The target is a Rap1a immunity protein domain-containing protein from Pseudomonas: MKAWIGAVALAGMASGNAMAVDGNQLLGWCKAALRTTDGMDKGTPTFGTGYCMATVSSVMDIVYGIGDELPQKYRACPPSVGISYAQGIRIVVKYLEDNPKTLQLESTVLTMAALRAAYPCTK

The starting binder is a nanobody, numbered sequentially along its chain: QVQLQESGGGLVQPGGSLRLSCAASGSLSGSYNVGWYRQVPGKERELVATISRRGRTDFADSARGRFTISRGNAKNTVYLQMNNLKPEDTAVYYCWSFKFSLFGEQTWGQGTQVTVSS

The two are predicted to dock like this:
């Protein structure tokens, strides 16, 4: 399997965000989620903050649960003791800010890429 | 907040075995990694073994091949089976849990002494 990261989940979003969320929306929503978790916003949770939290926590749950079954080139190796979901969201925001040319890619692909970049598996 | 209580520590000869148990005040299902740390006086606590919410295990190099970790059927108990014990395994063993949540939370038991001496 010689697929590029995100080769299967291509960014062909002609109608914008109707069916899939890309890195542009994920970045904005996760930045808003961090403001809420840092106590800077007291408002009611929005769809965007909920999407960010659910997306990041779900990908992290997969990584901690069955990540060993992924091919090594897709695998992330976070601390076996665990990291909080808020830490995961910070990792995603940093990655998206540092990698603007990837923002058209699908949000779950980018979330996984962020975790892999933060926690590469050593040989 | 879940409370953890260890049992099963004691004195054992080199080459012997012990089984440590950790009882939680509530369910450890779903959102918890659990495991065992140990501490020799004057040193930092070190991770010995973890078991994930889905049953994946991980071990420190010093424990690999000699220790096993498992969850009990009721999902509120964790066991550490220690075989072929060596004097360097002498330590206070702490049950530990990590709750996957927005901020995360670690919880520690009070510890049980394991002494390996002839």
């Amino acid at each position: 399997m010689k697929a590029w990261i995100g080769a299967v989940a291509l960014a062909g979003m002609a109608s914008g965000n109707a069916m899939a969320v890309d890195g542009n929306q994920l970045l904005g929503w996760c930045k808003a989620a961090l403001r809420t978790t840092d106590g800077m916003d007291k408002g009611t949770p929005t769809f965007g903050t909920g999407y960010c939290m659910a997306t990041v926590s779900s990908v992290m749950d997969i990584v901690y649960g069955i990540g060993d079954e992924l091919p090594q080139k897709y695998r992330a190796c976070p601390p076996s003791v665990g990291i909080s979901y808020a830490q995961g969201i910070r990792i995603v925001v940093k990655y998206l800010e540092d990698n603007p040319k990837t923002l058209q890619l699908e949000s779950t692909v980018l979330t996984m890429a962020a975790l892999r970049a933060a926690y590469p598996c050593t040989k | 907040q879940v409370q953890l209580q260890e049992s099963g520590g004691g004195l054992v000869q080199p080459g012997g075995s012990l089984r440590l148990s950790c009882a939680a005040s509530g369910s450890l299902s779903g959102s918890y990694n659990v495991g065992w740390y140990r501490q020799v006086p004057g040193k930092e606590r070190e991770l010995v073994a973890t078991i994930s919410r889905r049953g994946r295990t991980d071990f420190a190099d010093s424990a690999r091949g000699r220790f096993t970790i498992s969850r009990g059927n009721a999902k509120n108990t964790v066991y550490l089976q220690m075989n072929n014990l060596k004097p360097e395994d002498t330590a206070v063993y702490y049950c530990w849990s990590f709750k996957f949540s927005l901020f995360g939370e670690q919880t520690w038991g009070q510890g049980t002494q394991v002494t390996v001496s002839s």

All structures here are computational predictions, and all outcomes are computed from their interfaces rather than measured.

Suppose you could order a mutant with R56K in the binder's CDR2 and F98T in its CDR3. Is it predicted to bind better or worse than the starting design?

Worse; predicted binding drops. K56 keeps the salt bridge to target D68 but loses arginine's hydrogen bond to the backbone of target Y64. T98 trades the ring's packing against target G82 and I83 for a hydrogen bond to the V81 backbone, and binder F100 loses contact with target G82 and Y85. Either mutation could be responsible. The starting sequence remains the working design, on which the next mutant is built.

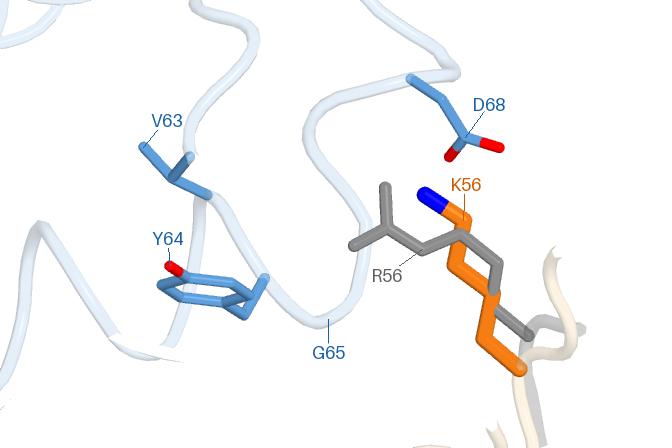
R56K beside target V63, Y64, G65 and D68, with the old side chain gray, the new one orange and target residues blue. Throughout, dashed lines are the polar contacts of just the one model drawn; the discussion ignores those that don't recur across predictions.

What is the predicted binding outcome of S52L in CDR2 with L102M in CDR3?

An improvement. L52 rests against target Y64, which serine only grazes. M102 keeps leucine's contacts with target T37 and A86, including the backbone hydrogen bond to A86, and also reaches M53, Y85 and I89. A long, flexible, nonpolar side chain plausibly suits this largely hydrophobic helical patch, though this mutant cannot apportion the credit. Both mutations enter the working design.

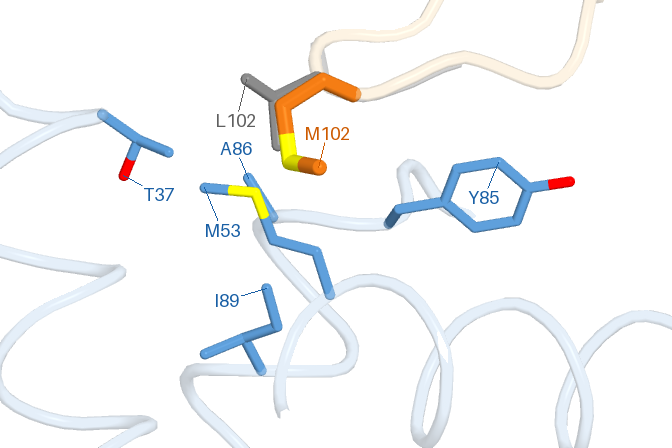
L102M among target T37, M53, Y85, A86 and I89.

How would you describe the impact of F98I, in CDR3, on binding?

Strongly negative, by prediction. F98 lies against target loop residues V81, G82 and I83, whereas isoleucine only skims V81 and G82. Nearby, binder N33 shifts its hydrogen bond from the backbone of target S80 to V81, and binder T50 leaves S80. Glycine leaves the backbone exposed, and a flat ring probably covers it better than a short, branched side chain. F98 stays.

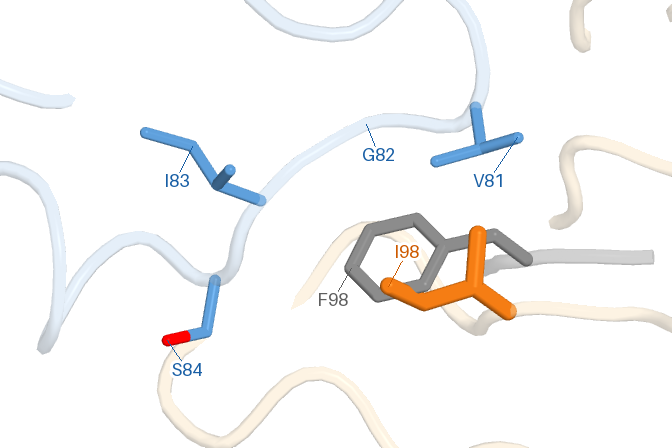
F98I beside target V81, G82, I83 and S84.

Could R53N in CDR2 with S101T in CDR3 give the binder a tighter hold?

No, the predicted hold stays similar. N53 gives up the salt bridge to target D61 and finds no lasting partner, suggesting that this bridge is dispensable here. T101 keeps the hydrogen bond to target Y85, which joins two backbones and so needs no particular side-chain group. Neither mutation is kept.

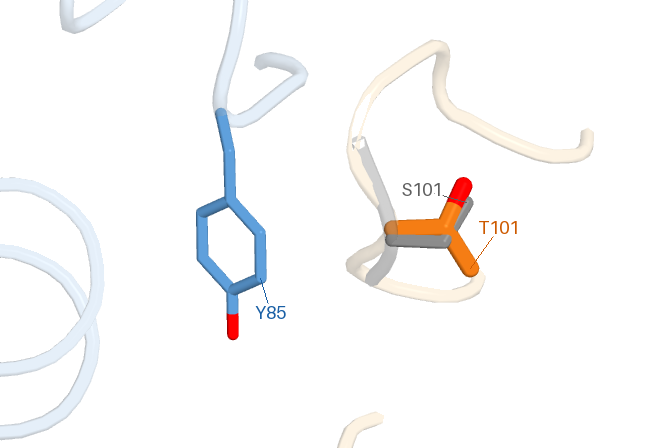
S101T beside target Y85.

Would a mutant carrying F103D in CDR3 bind better or worse than the working design?

Neither; predicted binding is about the same. Phenylalanine leans on target T37, while aspartate only brushes T37 and S84. Binder R53 also gains a hydrogen bond to target Y85. That a charged side chain can replace the ring suggests its packing contributes little. The working design is unchanged.

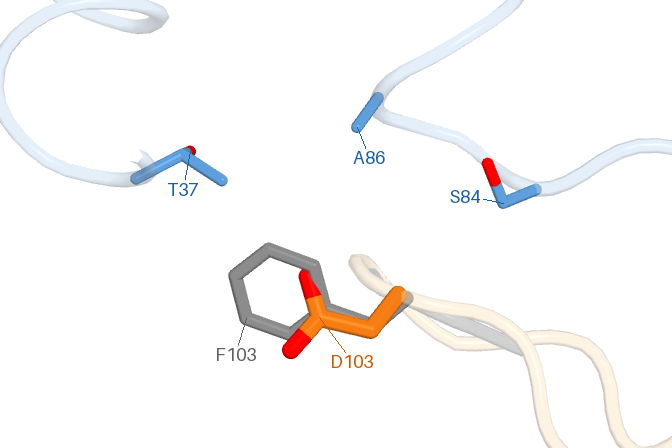
F103D near target T37, S84 and A86.

What happens to binding with R56M in CDR2 and M102A in CDR3?

A large predicted reduction. M56 still touches target D68 but has no charge for a salt bridge. A102 keeps its backbone hydrogen bond to target A86, yet its methyl group is too short to pack against T37, M53, Y85, A86 and I89. Both losses could matter, and both mutations are discarded.

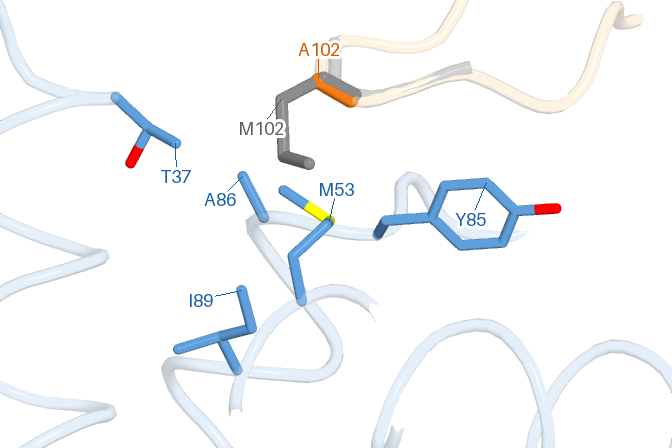
M102A among target T37, M53, Y85, A86 and I89.

What impact would you expect from L52G in CDR2 with F103R in CDR3?

Positive, most likely, for predicted binding. G52 loses leucine's packing against target Y64, and R103 leaves target T37 for a glancing contact with S84. Binder T50 gains contact with target V81, but overall the contacts do not explain the improvement, nor show which mutation supplies it. Both join the working design.

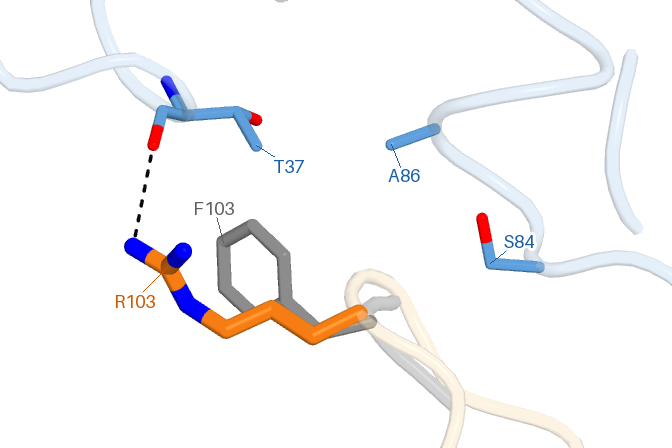
F103R near target T37, S84 and A86.

Could M102L with R103G, both in CDR3, tighten the binder's grip?

No, the modelled grip is looser. L102 keeps target T37, M53 and A86 but falls short of Y85 and I89. Position 103 only grazes target S84 with either residue. The lost packing is the visible cause and agrees with the other results at 102, although glycine could also make the loop floppier. M102 and R103 stay.

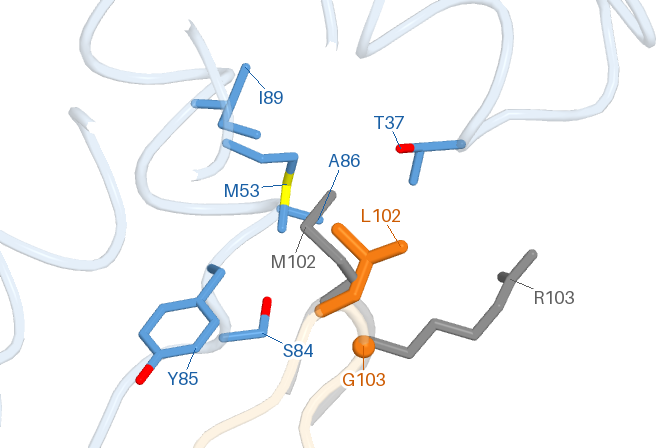
M102L and R103G with target T37, M53, S84, Y85, A86 and I89.

If you ordered the mutant with R56L in CDR2 and F98Y in CDR3, should you expect better or worse binding?

Worse; computed binding falls. L56 touches target D68 without the salt bridge. Y98 preserves the ring's packing against target G82 and I83 and adds hydrogen bonds to the I83 and S84 backbone. The lost charge pair is a natural suspect, but burying a hydroxyl can carry its own cost, and the two are not separated here. Neither is adopted.

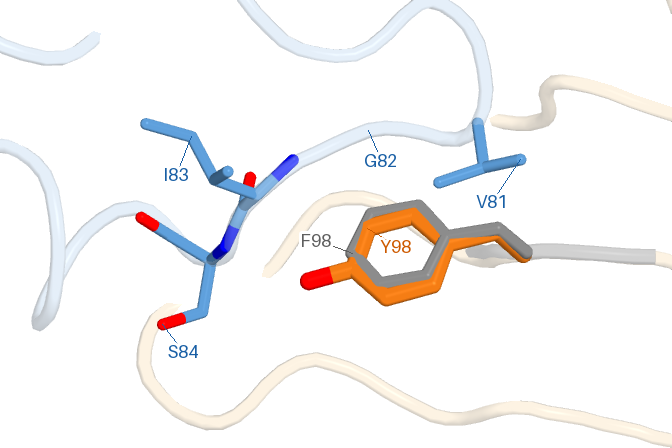
F98Y beside target V81, G82, I83 and S84.

What is the binding outcome of R54N with D58H, both in CDR2?

No meaningful shift is predicted. R54 lies against target G65, while the shorter asparagine only skims G65 and I66. H58 stays against target S80 but loses aspartate's hydrogen bond to it. Elsewhere, binder R53 gains packing with target D61, and binder T50 leaves target V81. These changes appear minor or offsetting, and the working design stands.

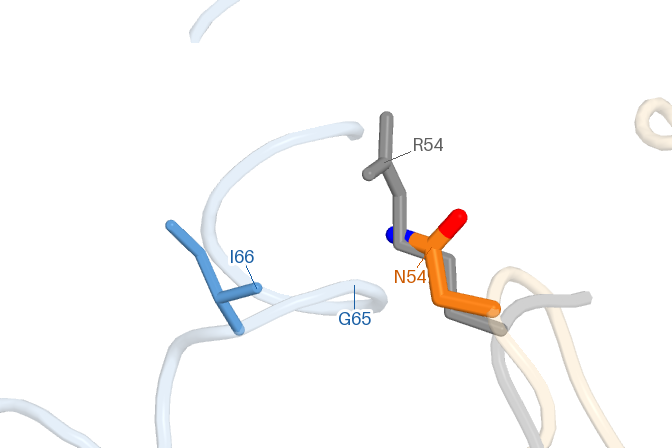
R54N beside target G65 and I66.

How would you judge the effect of R54Y in CDR2 with F98N in CDR3?

Probably negative, going by the prediction. Y54 meets target G65 much as arginine does. N98 replaces packing against target G82 and I83 with hydrogen bonds to the V81 and G82 backbone. As with threonine, a small polar side chain seems a poor substitute for the ring, though this mutation too has a companion. Both are set aside.

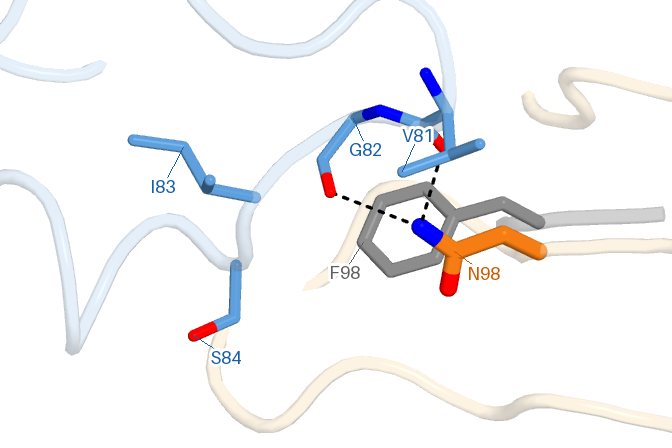
F98N beside target V81, G82, I83 and S84.

Could F100Y with S101W, both in CDR3, give a firmer hold on the target?

No, the predicted hold is far looser. In the working design, F100 nestles against target Y64, G82 and Y85, and S101 forms a backbone hydrogen bond with Y85. The mutant cannot be placed reliably on the target, so its contacts are unknown. Added bulk at either position may crowd a close-fitting stretch. Neither mutation is kept.

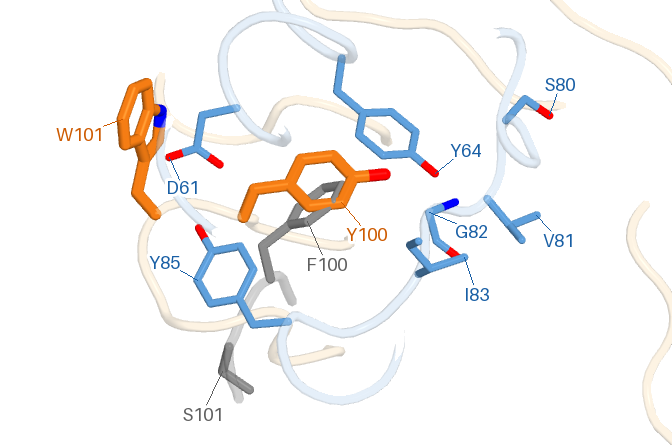
F100Y and S101W with target residues including D61, Y64, G82 and Y85.

Does a mutant with F100W and G104T, both in CDR3, bind better or worse than the working design?

Far worse; predicted binding drops sharply. Tryptophan enlarges the ring that sits against target Y64, G82 and Y85, while threonine adds a branched side chain where glycine just brushes target S84. Again no trustworthy bound arrangement emerges. Both mutants that enlarge F100 fare this way, hinting at a size limit, but neither isolates it. F100 and G104 remain.

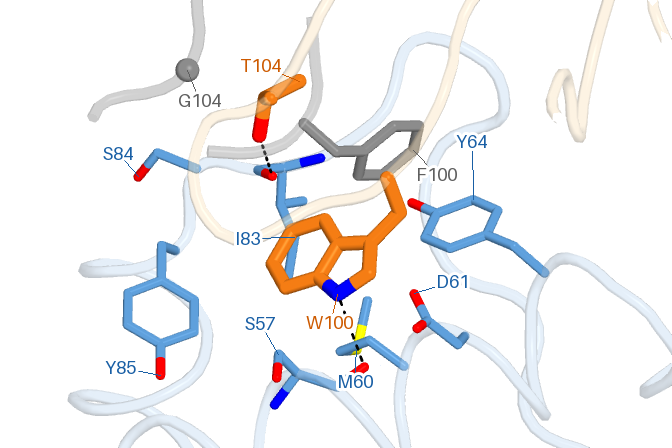
F100W and G104T with target residues including M60, Y64, S84 and Y85.

What does N33I, in CDR1, do to binding?

It brings a predicted improvement. Asparagine's hydrogen bond to the backbone of target S80 gives way to isoleucine packing against target Y64. Binder R53 also settles against target Y64 and G65, and binder R54 against I66. A compact hydrophobic side chain probably suits the tyrosine ring and helps CDR2 seat on that helix. N33I enters the working design.

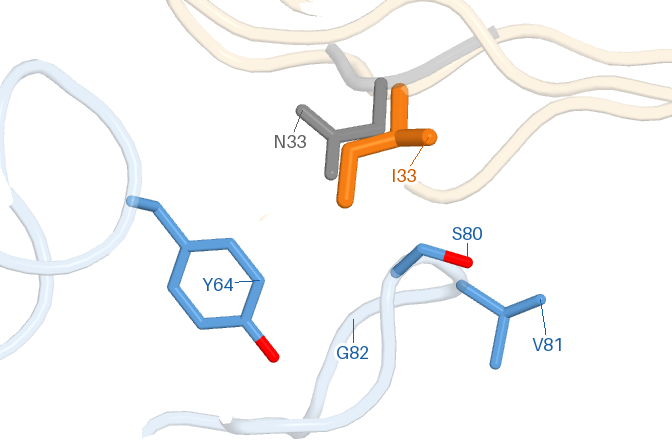
N33I near target Y64, S80, V81 and G82.

How would you describe the impact of G104A, in CDR3?

Most likely negative, as modelled. Alanine's methyl group presses against target S84, which glycine hardly reaches, so lost contact does not explain the result. The loop may need a backbone shape that glycine adopts easily, or there may be little room here; either would also fit the mutant containing G104T. Glycine is retained.

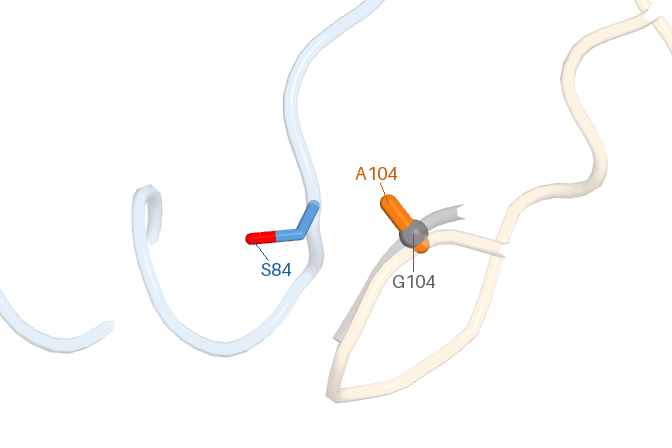
G104A beside target S84.

Could I33F, in CDR1, give the binder a tighter hold?

No, a much looser one is predicted. F33 keeps target Y64 and reaches S80, V81 and G82, while binder Y32 and R54 gain hydrogen bonds to the target backbone. However, binder R53 loses its salt bridge to target D61 and its packing against Y64 and G65. Since losing that bridge is tolerated in the R53N mutant, the likelier problem is that the bulky ring alters how the neighbouring loops sit. I33 stays.

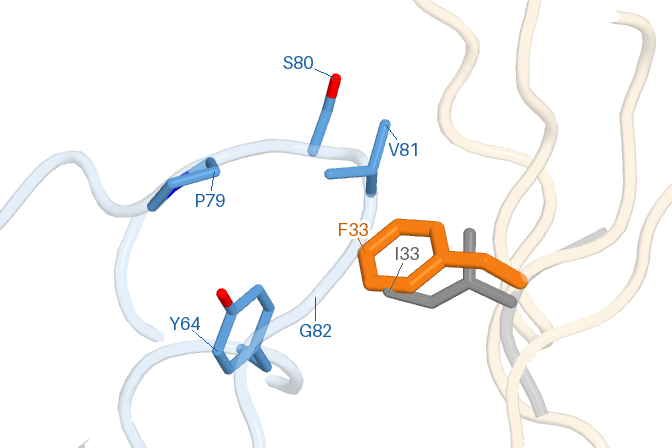
I33F near target Y64, P79, S80, V81 and G82.

Suppose you are considering I33F in CDR1 together with F98W in CDR3. Would binding be better or worse than for the working design?

Far worse, by prediction. W98 keeps target G82 and I83 and extends to S84, but F33 brings the same rearrangement as before, including the losses at binder R53. I33F alone suffices for a large predicted drop, so this says little about tryptophan except that it offers no rescue. Neither mutation is taken up.

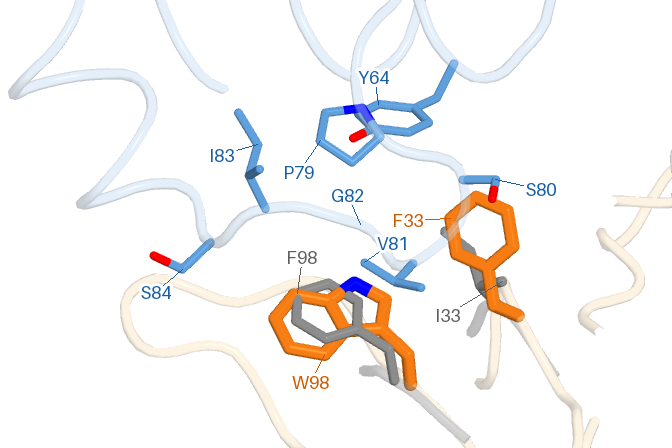
I33F and F98W with target Y64 and residues P79 through S84.

The best design overall carries N33I, S52G, L102M and F103R, has a confidently modelled interface, and is predicted to bind far better than the start: QVQLQESGGGLVQPGGSLRLSCAASGSLSGSYIVGWYRQVPGKERELVATIGRRGRTDFADSARGRFTISRGNAKNTVYLQMNNLKPEDTAVYYCWSFKFSMRGEQTWGQGTQVTVSS

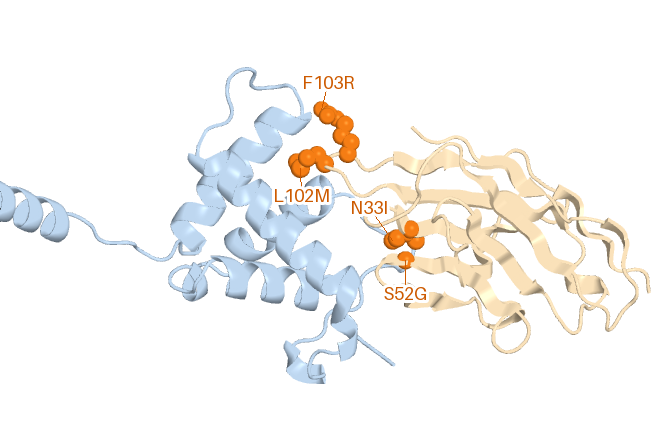
The final complex, with the target pale blue, the binder pale orange and side chains that differ from the start as orange spheres.

Against this target, the predictions favor well-fitted nonpolar side chains, chiefly in CDR3. Binder position 102 does best with methionine, long enough to span target T37, M53, Y85, A86 and I89, while the backbones of 101 and 102 hydrogen-bond to target Y85 and A86. Phenylalanine is favored at 98, over target G82 and I83, and at 100, against Y64, G82 and Y85. In CDR1, position 33 favors a medium-sized hydrophobic side chain, isoleucine, against target Y64. In CDR2, arginine at 56 is worth keeping opposite target D68, although every replacement comes paired with another mutation. Binder positions 52, 53, 54, 58 and 103 appear more forgiving.

The predictions argue against removing the ring at 98, placing phenylalanine at 33 or adding a side chain at 104 and, less directly, against shortening 102 or enlarging 100. Extra contacts alone are a poor guide: I33F and G104A both add them, and both weaken predicted binding.